# A nanobody against the mRNA interferase YafQ

The starting design was a 126-residue nanobody (VHH) that set all three CDR loops against a mostly helical surface of YafQ, an mRNA interferase from Pseudomonadota.

Target sequence: MNSKQKKAKLPRKSDHTKQFEKDWVSLSHSGRYDMRALKNTMQLLTANDEPLPAEYKDHELNGEWADHRECHVGGDFLLIYRADDKEVVFVRAGTHSELF

Starting design: EVQLVESGGGLVQPGGSLRLSCAASGRTDSLGAMAWFRQAPGQEREFVAGINLVLGTTLYADSVRGRFTNSRDNSKNTLYLQMNSLRAEDTAVYYCAAKVFPSLSGRVRASDFDYWGQGTLVTVSS

Predicted starting complex, target first:
Amino acid sequence: MNSKQKKAKLPRKSDHTKQFEKDWVSLSHSGRYDMRALKNTMQLLTANDEPLPAEYKDHELNGEWADHRECHVGGDFLLIYRADDKEVVFVRAGTHSELF
Amino acid sequence: EVQLVESGGGLVQPGGSLRLSCAASGRTDSLGAMAWFRQAPGQEREFVAGINLVLGTTLYADSVRGRFTNSRDNSKNTLYLQMNSLRAEDTAVYYCAAKVFPSLSGRVRASDFDYWGQGTLVTVSS
Repeated sequence: MNSKQKKAKLPRKSDHTKQFEKDWVSLSHSGRYDMRALKNTMQLLTANDEPLPAEYKDHELNGEWADHRECHVGGDFLLIYRADDKEVVFVRAGTHSELF
Repeated sequence: EVQLVESGGGLVQPGGSLRLSCAASGRTDSLGAMAWFRQAPGQEREFVAGINLVLGTTLYADSVRGRFTNSRDNSKNTLYLQMNSLRAEDTAVYYCAAKVFPSLSGRVRASDFDYWGQGTLVTVSS
């Protein structure tokens, strides 16, 4: 019995901006944000097994954020990133008011 | 807010093996990376091995690559360092360290780490 072999996706190479590191430290220090949810989102994007689930509202940004994507980690908690099939770069994290 | 406790150090002969443990407690959900450093008498702390707790990637110093292995027990917030083929130059106090930001790329520096344990002594001697 022949079955088609599904082409396996490879995990992405990850990187981040300096501002993302600053965002991370600030968010972690405050204690008010679900850092586990952010970690889980980053794991999904790095693993590259499947598109983010619909509840993340993952979408492309425009203007000064051209070539960036935004997803909702939870409520008003956002992750801004760039990605293709080979790389993901984490750019910013925070609330909508903090980022825009 | 985070406490790190190392254990498993001791005296071992060259060529032997030893497993170190680092138990983390407190606000461990805030941690992004953990690592082992070591310090021989009269020397600066040097990076040995690390793990990115978010992405699961590991990094090893060239001097230990192939001989030491990091692993983690997620259910107990414990980092392990399996040390095989030990040599006299591996003699040092081994420290567990942790940092908030999940990055181990580039040159890993002790100053980048936020939390430290008290250390466990490993002696490799005939």

All structures and effects described here were predicted by computation and judged at the interface, not measured. Numbering is sequential along each chain, and every swap was made in the nanobody.

In CDR3, Phe101 lay against YafQ His16, Phe20, Glu21 and Trp24. Pro102 and the Val100 backbone also met that tryptophan, and Ser103 hydrogen-bonded to the histidine. In CDR2, Val54 nestled among YafQ Trp24, Lys39 and Met42, its backbone bonded to Gln43, while Leu55 rested on YafQ Thr46. CDR1 supplied hydrogen bonds from Arg27 to the backbone of YafQ Ser28, and from the Asp29 and Leu31 backbones to YafQ Lys39.

Each mutant was compared with the working design, the best one up to that point.

## 1. Pro102 to Trp

Swapping Pro102 to Trp was predicted to be neutral, and proline stayed. Proline had touched only YafQ Trp24, whereas the indole also reached His16, Met42 and Phe90. There was evidently room for a large ring, though the contacts did not explain why filling it brought no gain.

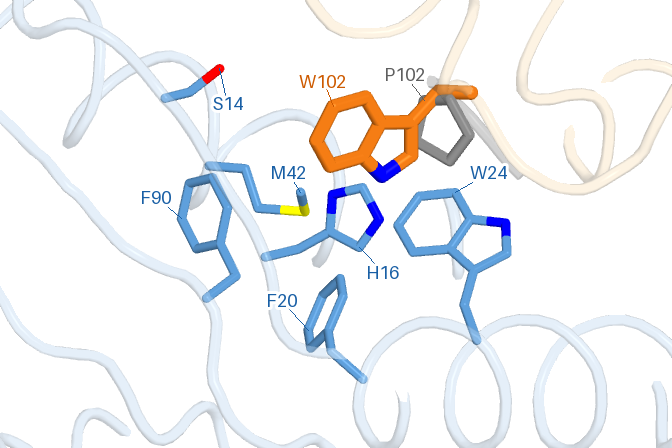
Pro102 to Trp, with the old side chain gray, the new one orange, and YafQ residues including His16, Trp24, Met42 and Phe90 blue. These views use one predicted model apiece and draw its polar contacts as dashes; some don't hold up in repeat predictions, and the text doesn't count them.

## 2. Leu31 to Val, Phe101 to Leu, Ser103 to Gly

This mutant was predicted to bind far worse and could not be placed reliably. It gave up the Phe101 ring and the Ser103 hydroxyl that had bonded to YafQ His16, and it shortened a CDR1 side chain. Any of these could have contributed.

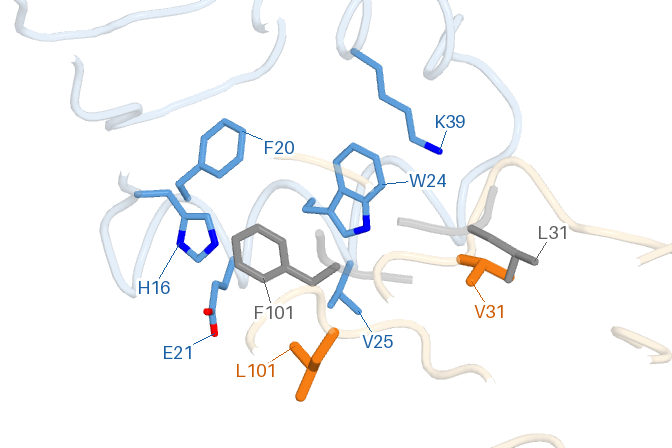
Phe101 to Leu and Leu31 to Val, with YafQ His16, Phe20, Trp24 and Lys39.

## 3. Val54 to Gln

Predicted affinity decreased sharply with Val54 to Gln, and no dependable binding arrangement emerged. Valine had occupied a largely nonpolar spot among YafQ Trp24, Met42 and Lys39, which probably suited a longer, polar amide poorly.

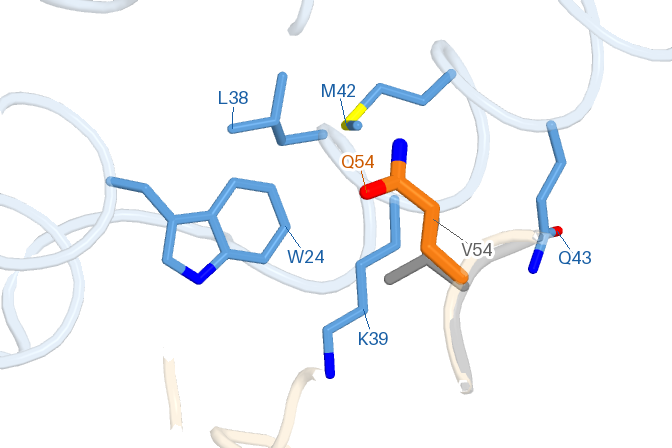
Val54 to Gln, laid onto the earlier design's pose, with YafQ Trp24, Lys39, Met42 and Gln43.

## 4. Phe101 to Ile

Phe101 to Ile left predicted affinity about level and was not kept. The nanobody shifted, with isoleucine touching YafQ Glu21 and Val25 and leaving the aromatic cluster. CDR2 lost contacts with YafQ Lys39, Gln43 and Thr46. In possible compensation, Asp29 formed a salt bridge with YafQ Arg36, and the nanobody's Ser30 engaged YafQ Trp24 and Ser28.

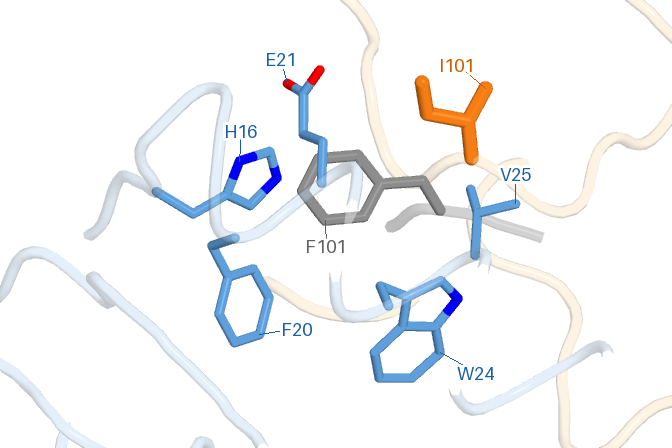
Phe101 to Ile, with YafQ His16, Phe20, Glu21, Trp24 and Val25.

## 5. Leu53 to Gly

The predicted effect of Leu53 to Gly was negative. Neither residue more than grazed YafQ, but neighbouring Val54 lost contact with the target's Trp24. Flexible glycine may have loosened the CDR2 shape that held the valine in place.

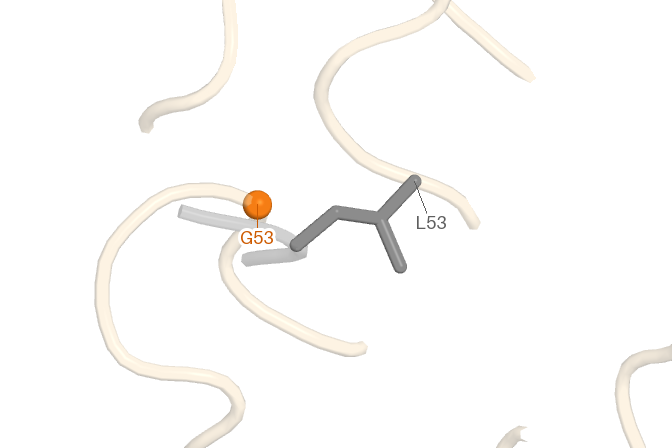
Leu53 to Gly, with no YafQ residue near enough to be drawn.

## 6. Val54 to Ile, Thr57 to Asp, Pro102 to Phe

The modelled interaction got stronger, and all three swaps entered the working design. Phe102 reached beyond YafQ Trp24 to His16, Phe20 and Met42, a patch well suited to an aromatic ring. Ile54 reproduced valine's contacts, and position 57 made no lasting contact before or after. Phe102 was the likeliest contributor, although it was never introduced alone.

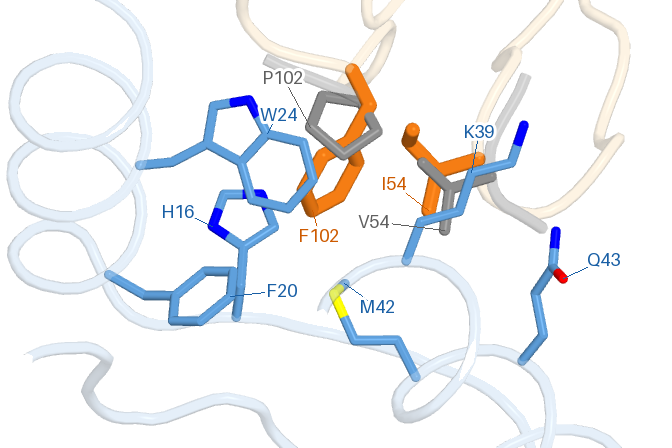
Val54 to Ile and Pro102 to Phe, with YafQ His16, Phe20, Trp24, Lys39 and Met42.

## 7. Asp29 to Gly, Leu55 to Ile, Phe101 to Leu

Together these swaps were predicted to be strongly deleterious, leaving the complex poorly defined. Asp29 had only brushed YafQ Arg36, whereas Leu55 had leaned on the target's Thr46 and Phe101 on its His16, Glu21 and Trp24. Disturbed packing was plausible, but so was a more mobile CDR1.

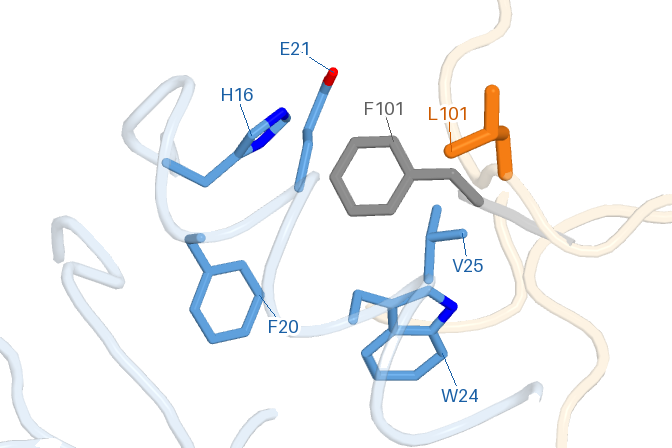
Phe101 to Leu, with YafQ His16, Phe20, Glu21 and Trp24.

## 8. Asp29 to Thr, Val100 to Leu, Phe101 to Leu

Predicted affinity decreased steeply, and the nanobody's position became uncertain. The swaps altered both Val100 and Phe101, which had met YafQ Trp24. Leu101 was shared with mutants 2 and 7, making it a suspect, though it always came with other changes.

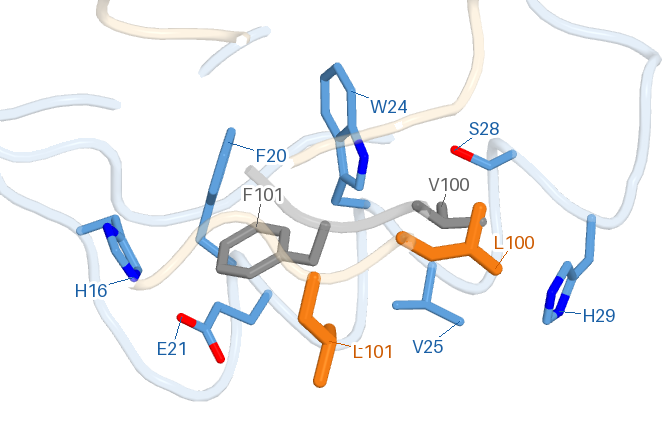
Phe101 to Leu and Val100 to Leu, with YafQ His16, Glu21, Trp24 and Ser28.

## 9. Asp29 to Tyr

Asp29 to Tyr had essentially no predicted effect and was set aside. A glancing contact with YafQ Arg36 gave way to a backbone hydrogen bond with its Lys39. Such a bond needs no particular side chain, which may explain the tolerance.

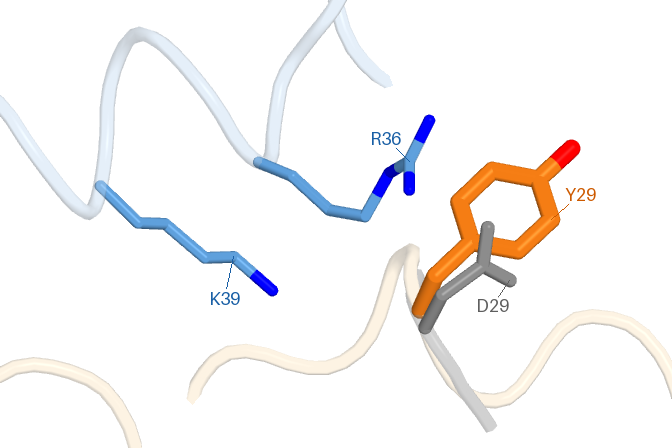
Asp29 to Tyr, with YafQ Arg36 and Lys39.

## 10. Phe101 to Arg

With Phe101 to Arg, the modelled interaction got weaker. Arginine formed a salt bridge with YafQ Glu21, and the Phe102 and Ser103 backbones bonded to the same glutamate. However, position 101 lost YafQ His16 and Trp24, and Phe102 lost YafQ Met42. The new polar contacts apparently did not repay the lost packing.

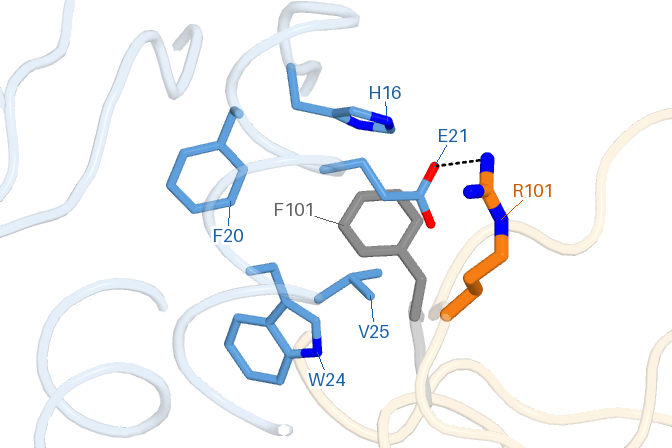
Phe101 to Arg, with YafQ His16, Glu21 and Trp24.

## 11. Ser103 to Thr

Ser103 to Thr was predicted to be deleterious. In the working design serine sat against YafQ His16, and threonine hydrogen-bonded to that same residue. The extra methyl group may have fitted awkwardly, but the contacts offered no clear cause.

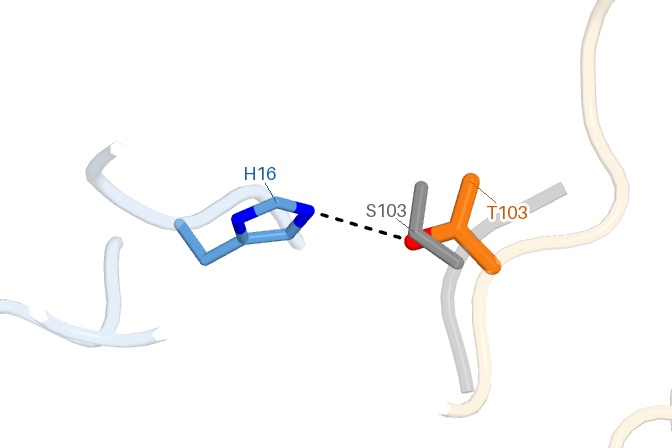
Ser103 to Thr, with YafQ His16.

## 12. Val100 to Ile, Phe101 to Tyr, Phe102 to Leu

The predicted effect was strongly negative, with no trustworthy placement on the target. Each swap was chemically modest, yet together they reshaped the CDR3 stretch covering YafQ His16, Phe20, Trp24 and Met42. Exact shape probably mattered here as well as hydrophobicity.

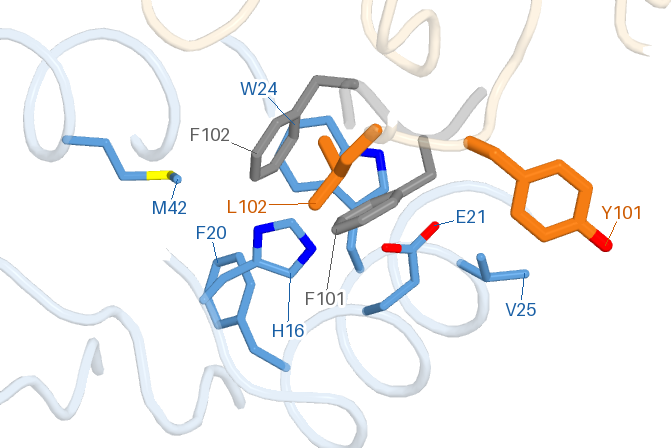
Phe102 to Leu and Phe101 to Tyr, with YafQ His16, Phe20, Trp24 and Met42.

## 13. Phe101 to Ile

This time Phe101 to Ile was predicted to bind far worse. Without the ring against YafQ His16, Glu21 and Trp24, no convincing complex formed. The same swap had been neutral in mutant 4, so the changes adopted since may have prevented the shift seen there.

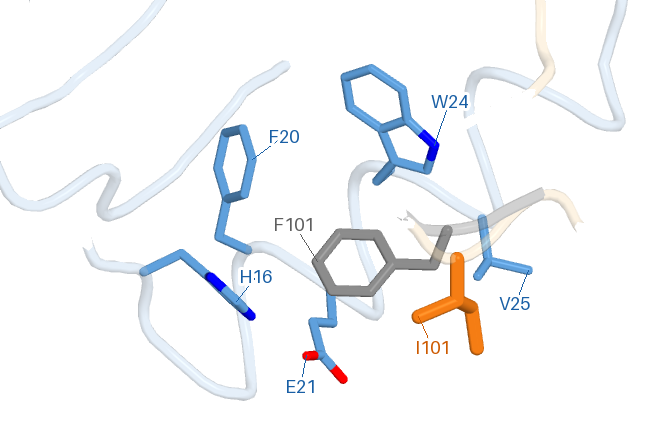
Phe101 to Ile, with YafQ His16, Phe20, Glu21, Trp24 and Val25.

## 14. Ile54 to Phe, Leu55 to Tyr, Arg109 to Ser

This combination was predicted to be neutral and was not adopted. Phe54 stayed beside YafQ Lys39, Met42 and Gln43 but lost Trp24 and the backbone bond, while Tyr55 traded YafQ Thr46 for a hydrogen bond to Ser14. Position 109 had no consistent partner either way. Val100 gained YafQ Ser28 and Phe102 lost YafQ Phe20, so gains and losses may have cancelled.

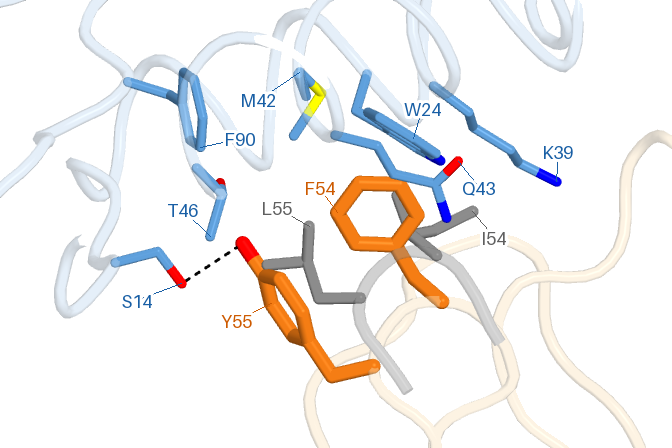
Ile54 to Phe and Leu55 to Tyr, with YafQ Ser14, Trp24, Met42 and Thr46.

## 15. Leu55 to Asp, Val100 to Arg, Ser103 to Arg

The modelled interaction got much weaker, and the binding geometry was unresolved. Charges replaced neutral residues that had faced YafQ Thr46, Trp24 and His16. The cost of burying charge, or the bulk of the arginines, could have been responsible.

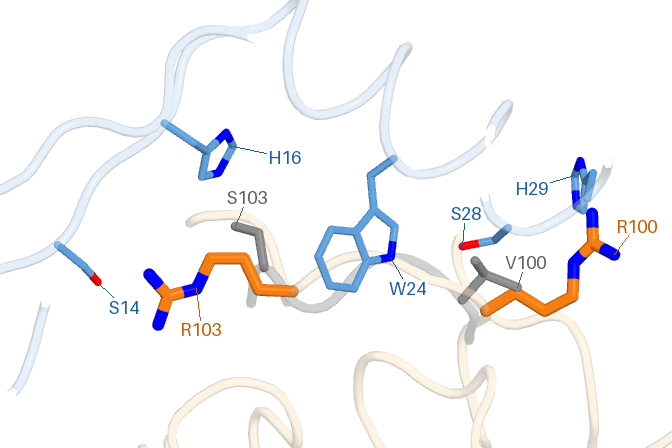
Val100 to Arg and Ser103 to Arg, laid onto the earlier design's pose, with YafQ His16, Trp24 and Ser28.

## 16. Leu55 to Tyr

Predicted affinity increased with Leu55 to Tyr alone, and it joined the working design. Tyrosine kept leucine's contact with YafQ Thr46, added a hydrogen bond to it, and extended to Ser14. A ring bearing a hydroxyl seemed well matched to these small polar residues. In mutant 14, the accompanying swaps had apparently masked this benefit.

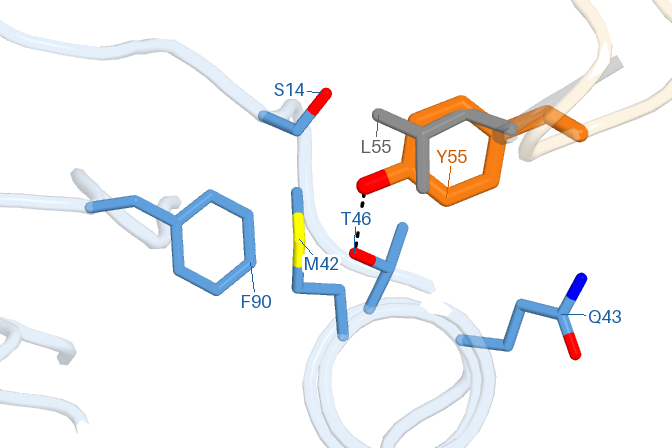
Leu55 to Tyr, with YafQ Ser14, Met42, Thr46 and Phe90.

## 17. Ile54 to Val

Returning Ile54 to Val was predicted to be beneficial and was carried forward. With Tyr55 present, isoleucine had no longer touched YafQ Met42. Valine recovered that contact while keeping the others, and the nanobody's Ser30 settled against YafQ Ser28. The smaller side chain probably seated better beside the tyrosine.

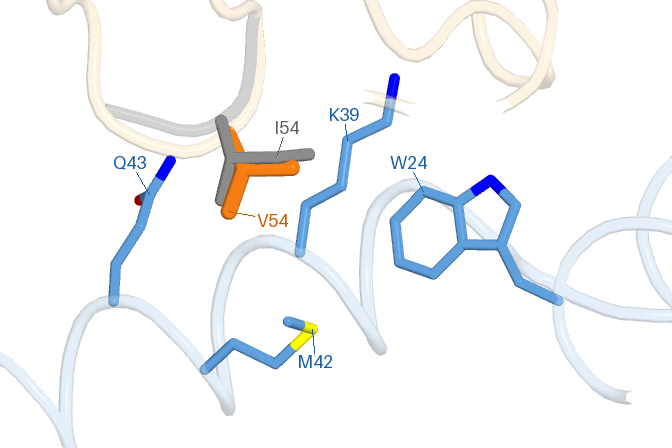
Ile54 to Val, with YafQ Trp24, Lys39, Met42 and Gln43.

## 18. Leu31 to Met, Tyr55 to Arg, Val100 to Leu

This mutant was predicted to bind far worse. Met31 preserved the backbone bond to YafQ Lys39, but Arg55 bonded to YafQ Ser14 and abandoned Thr46. Leu100 moved from YafQ Val25 to Ser28 and His29, while the nanobody's Ser30 lost its contact there. Losing the tyrosine was a plausible cause, though no swap could be singled out.

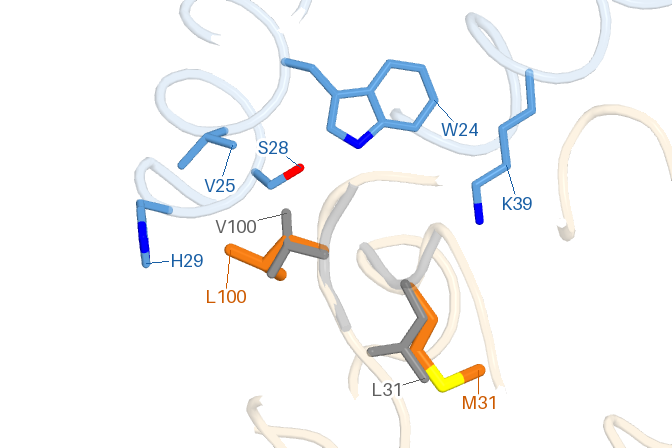
Val100 to Leu and Leu31 to Met, with YafQ Trp24, Val25, Ser28, His29 and Lys39.

## The final design

Mutant 17 was the best overall, carrying Leu55 to Tyr, Thr57 to Asp and Pro102 to Phe. It was predicted to bind far better than the starting design, and its interface was modelled with confidence.

Final sequence: EVQLVESGGGLVQPGGSLRLSCAASGRTDSLGAMAWFRQAPGQEREFVAGINLVYGDTLYADSVRGRFTNSRDNSKNTLYLQMNSLRAEDTAVYYCAAKVFFSLSGRVRASDFDYWGQGTLVTVSS

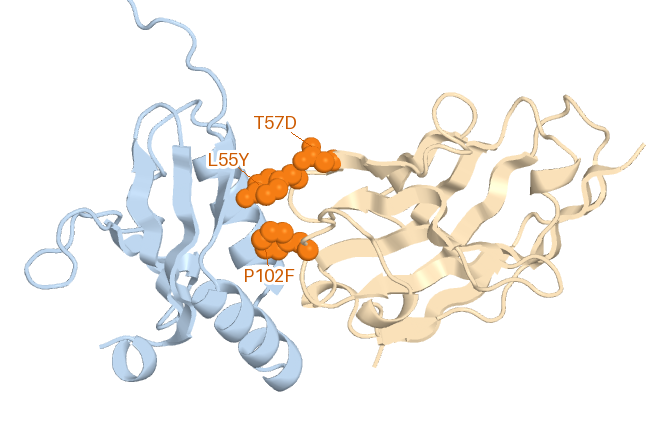
The final complex, with YafQ pale blue, the nanobody pale orange, and side chains that differ from the start as orange spheres.

## What YafQ wants from a binder

The predictions favored phenylalanines at nanobody positions 101 and 102, covering the patch formed by YafQ His16, Phe20, Trp24 and Met42. No replacement at 101 helped, and the larger tryptophan at 102 did no better than proline. In CDR2 they favored compact, nonpolar valine at 54 and tyrosine at 55, where it could both lie against YafQ Thr46 and hydrogen-bond to it. Val100 and Ser103 were best left alone, although Val100 was only changed in combinations. CDR1 worked largely through backbone bonds and tolerated tyrosine at 29, while Asp57 had no demonstrated role.

The predictions argued against glutamine at 54, glycine at 53, threonine at 103, and trading the ring at 101 for a salt bridge. Every mutant that changed several of positions 100 to 103 at once was predicted to bind far worse, even when the swaps looked conservative.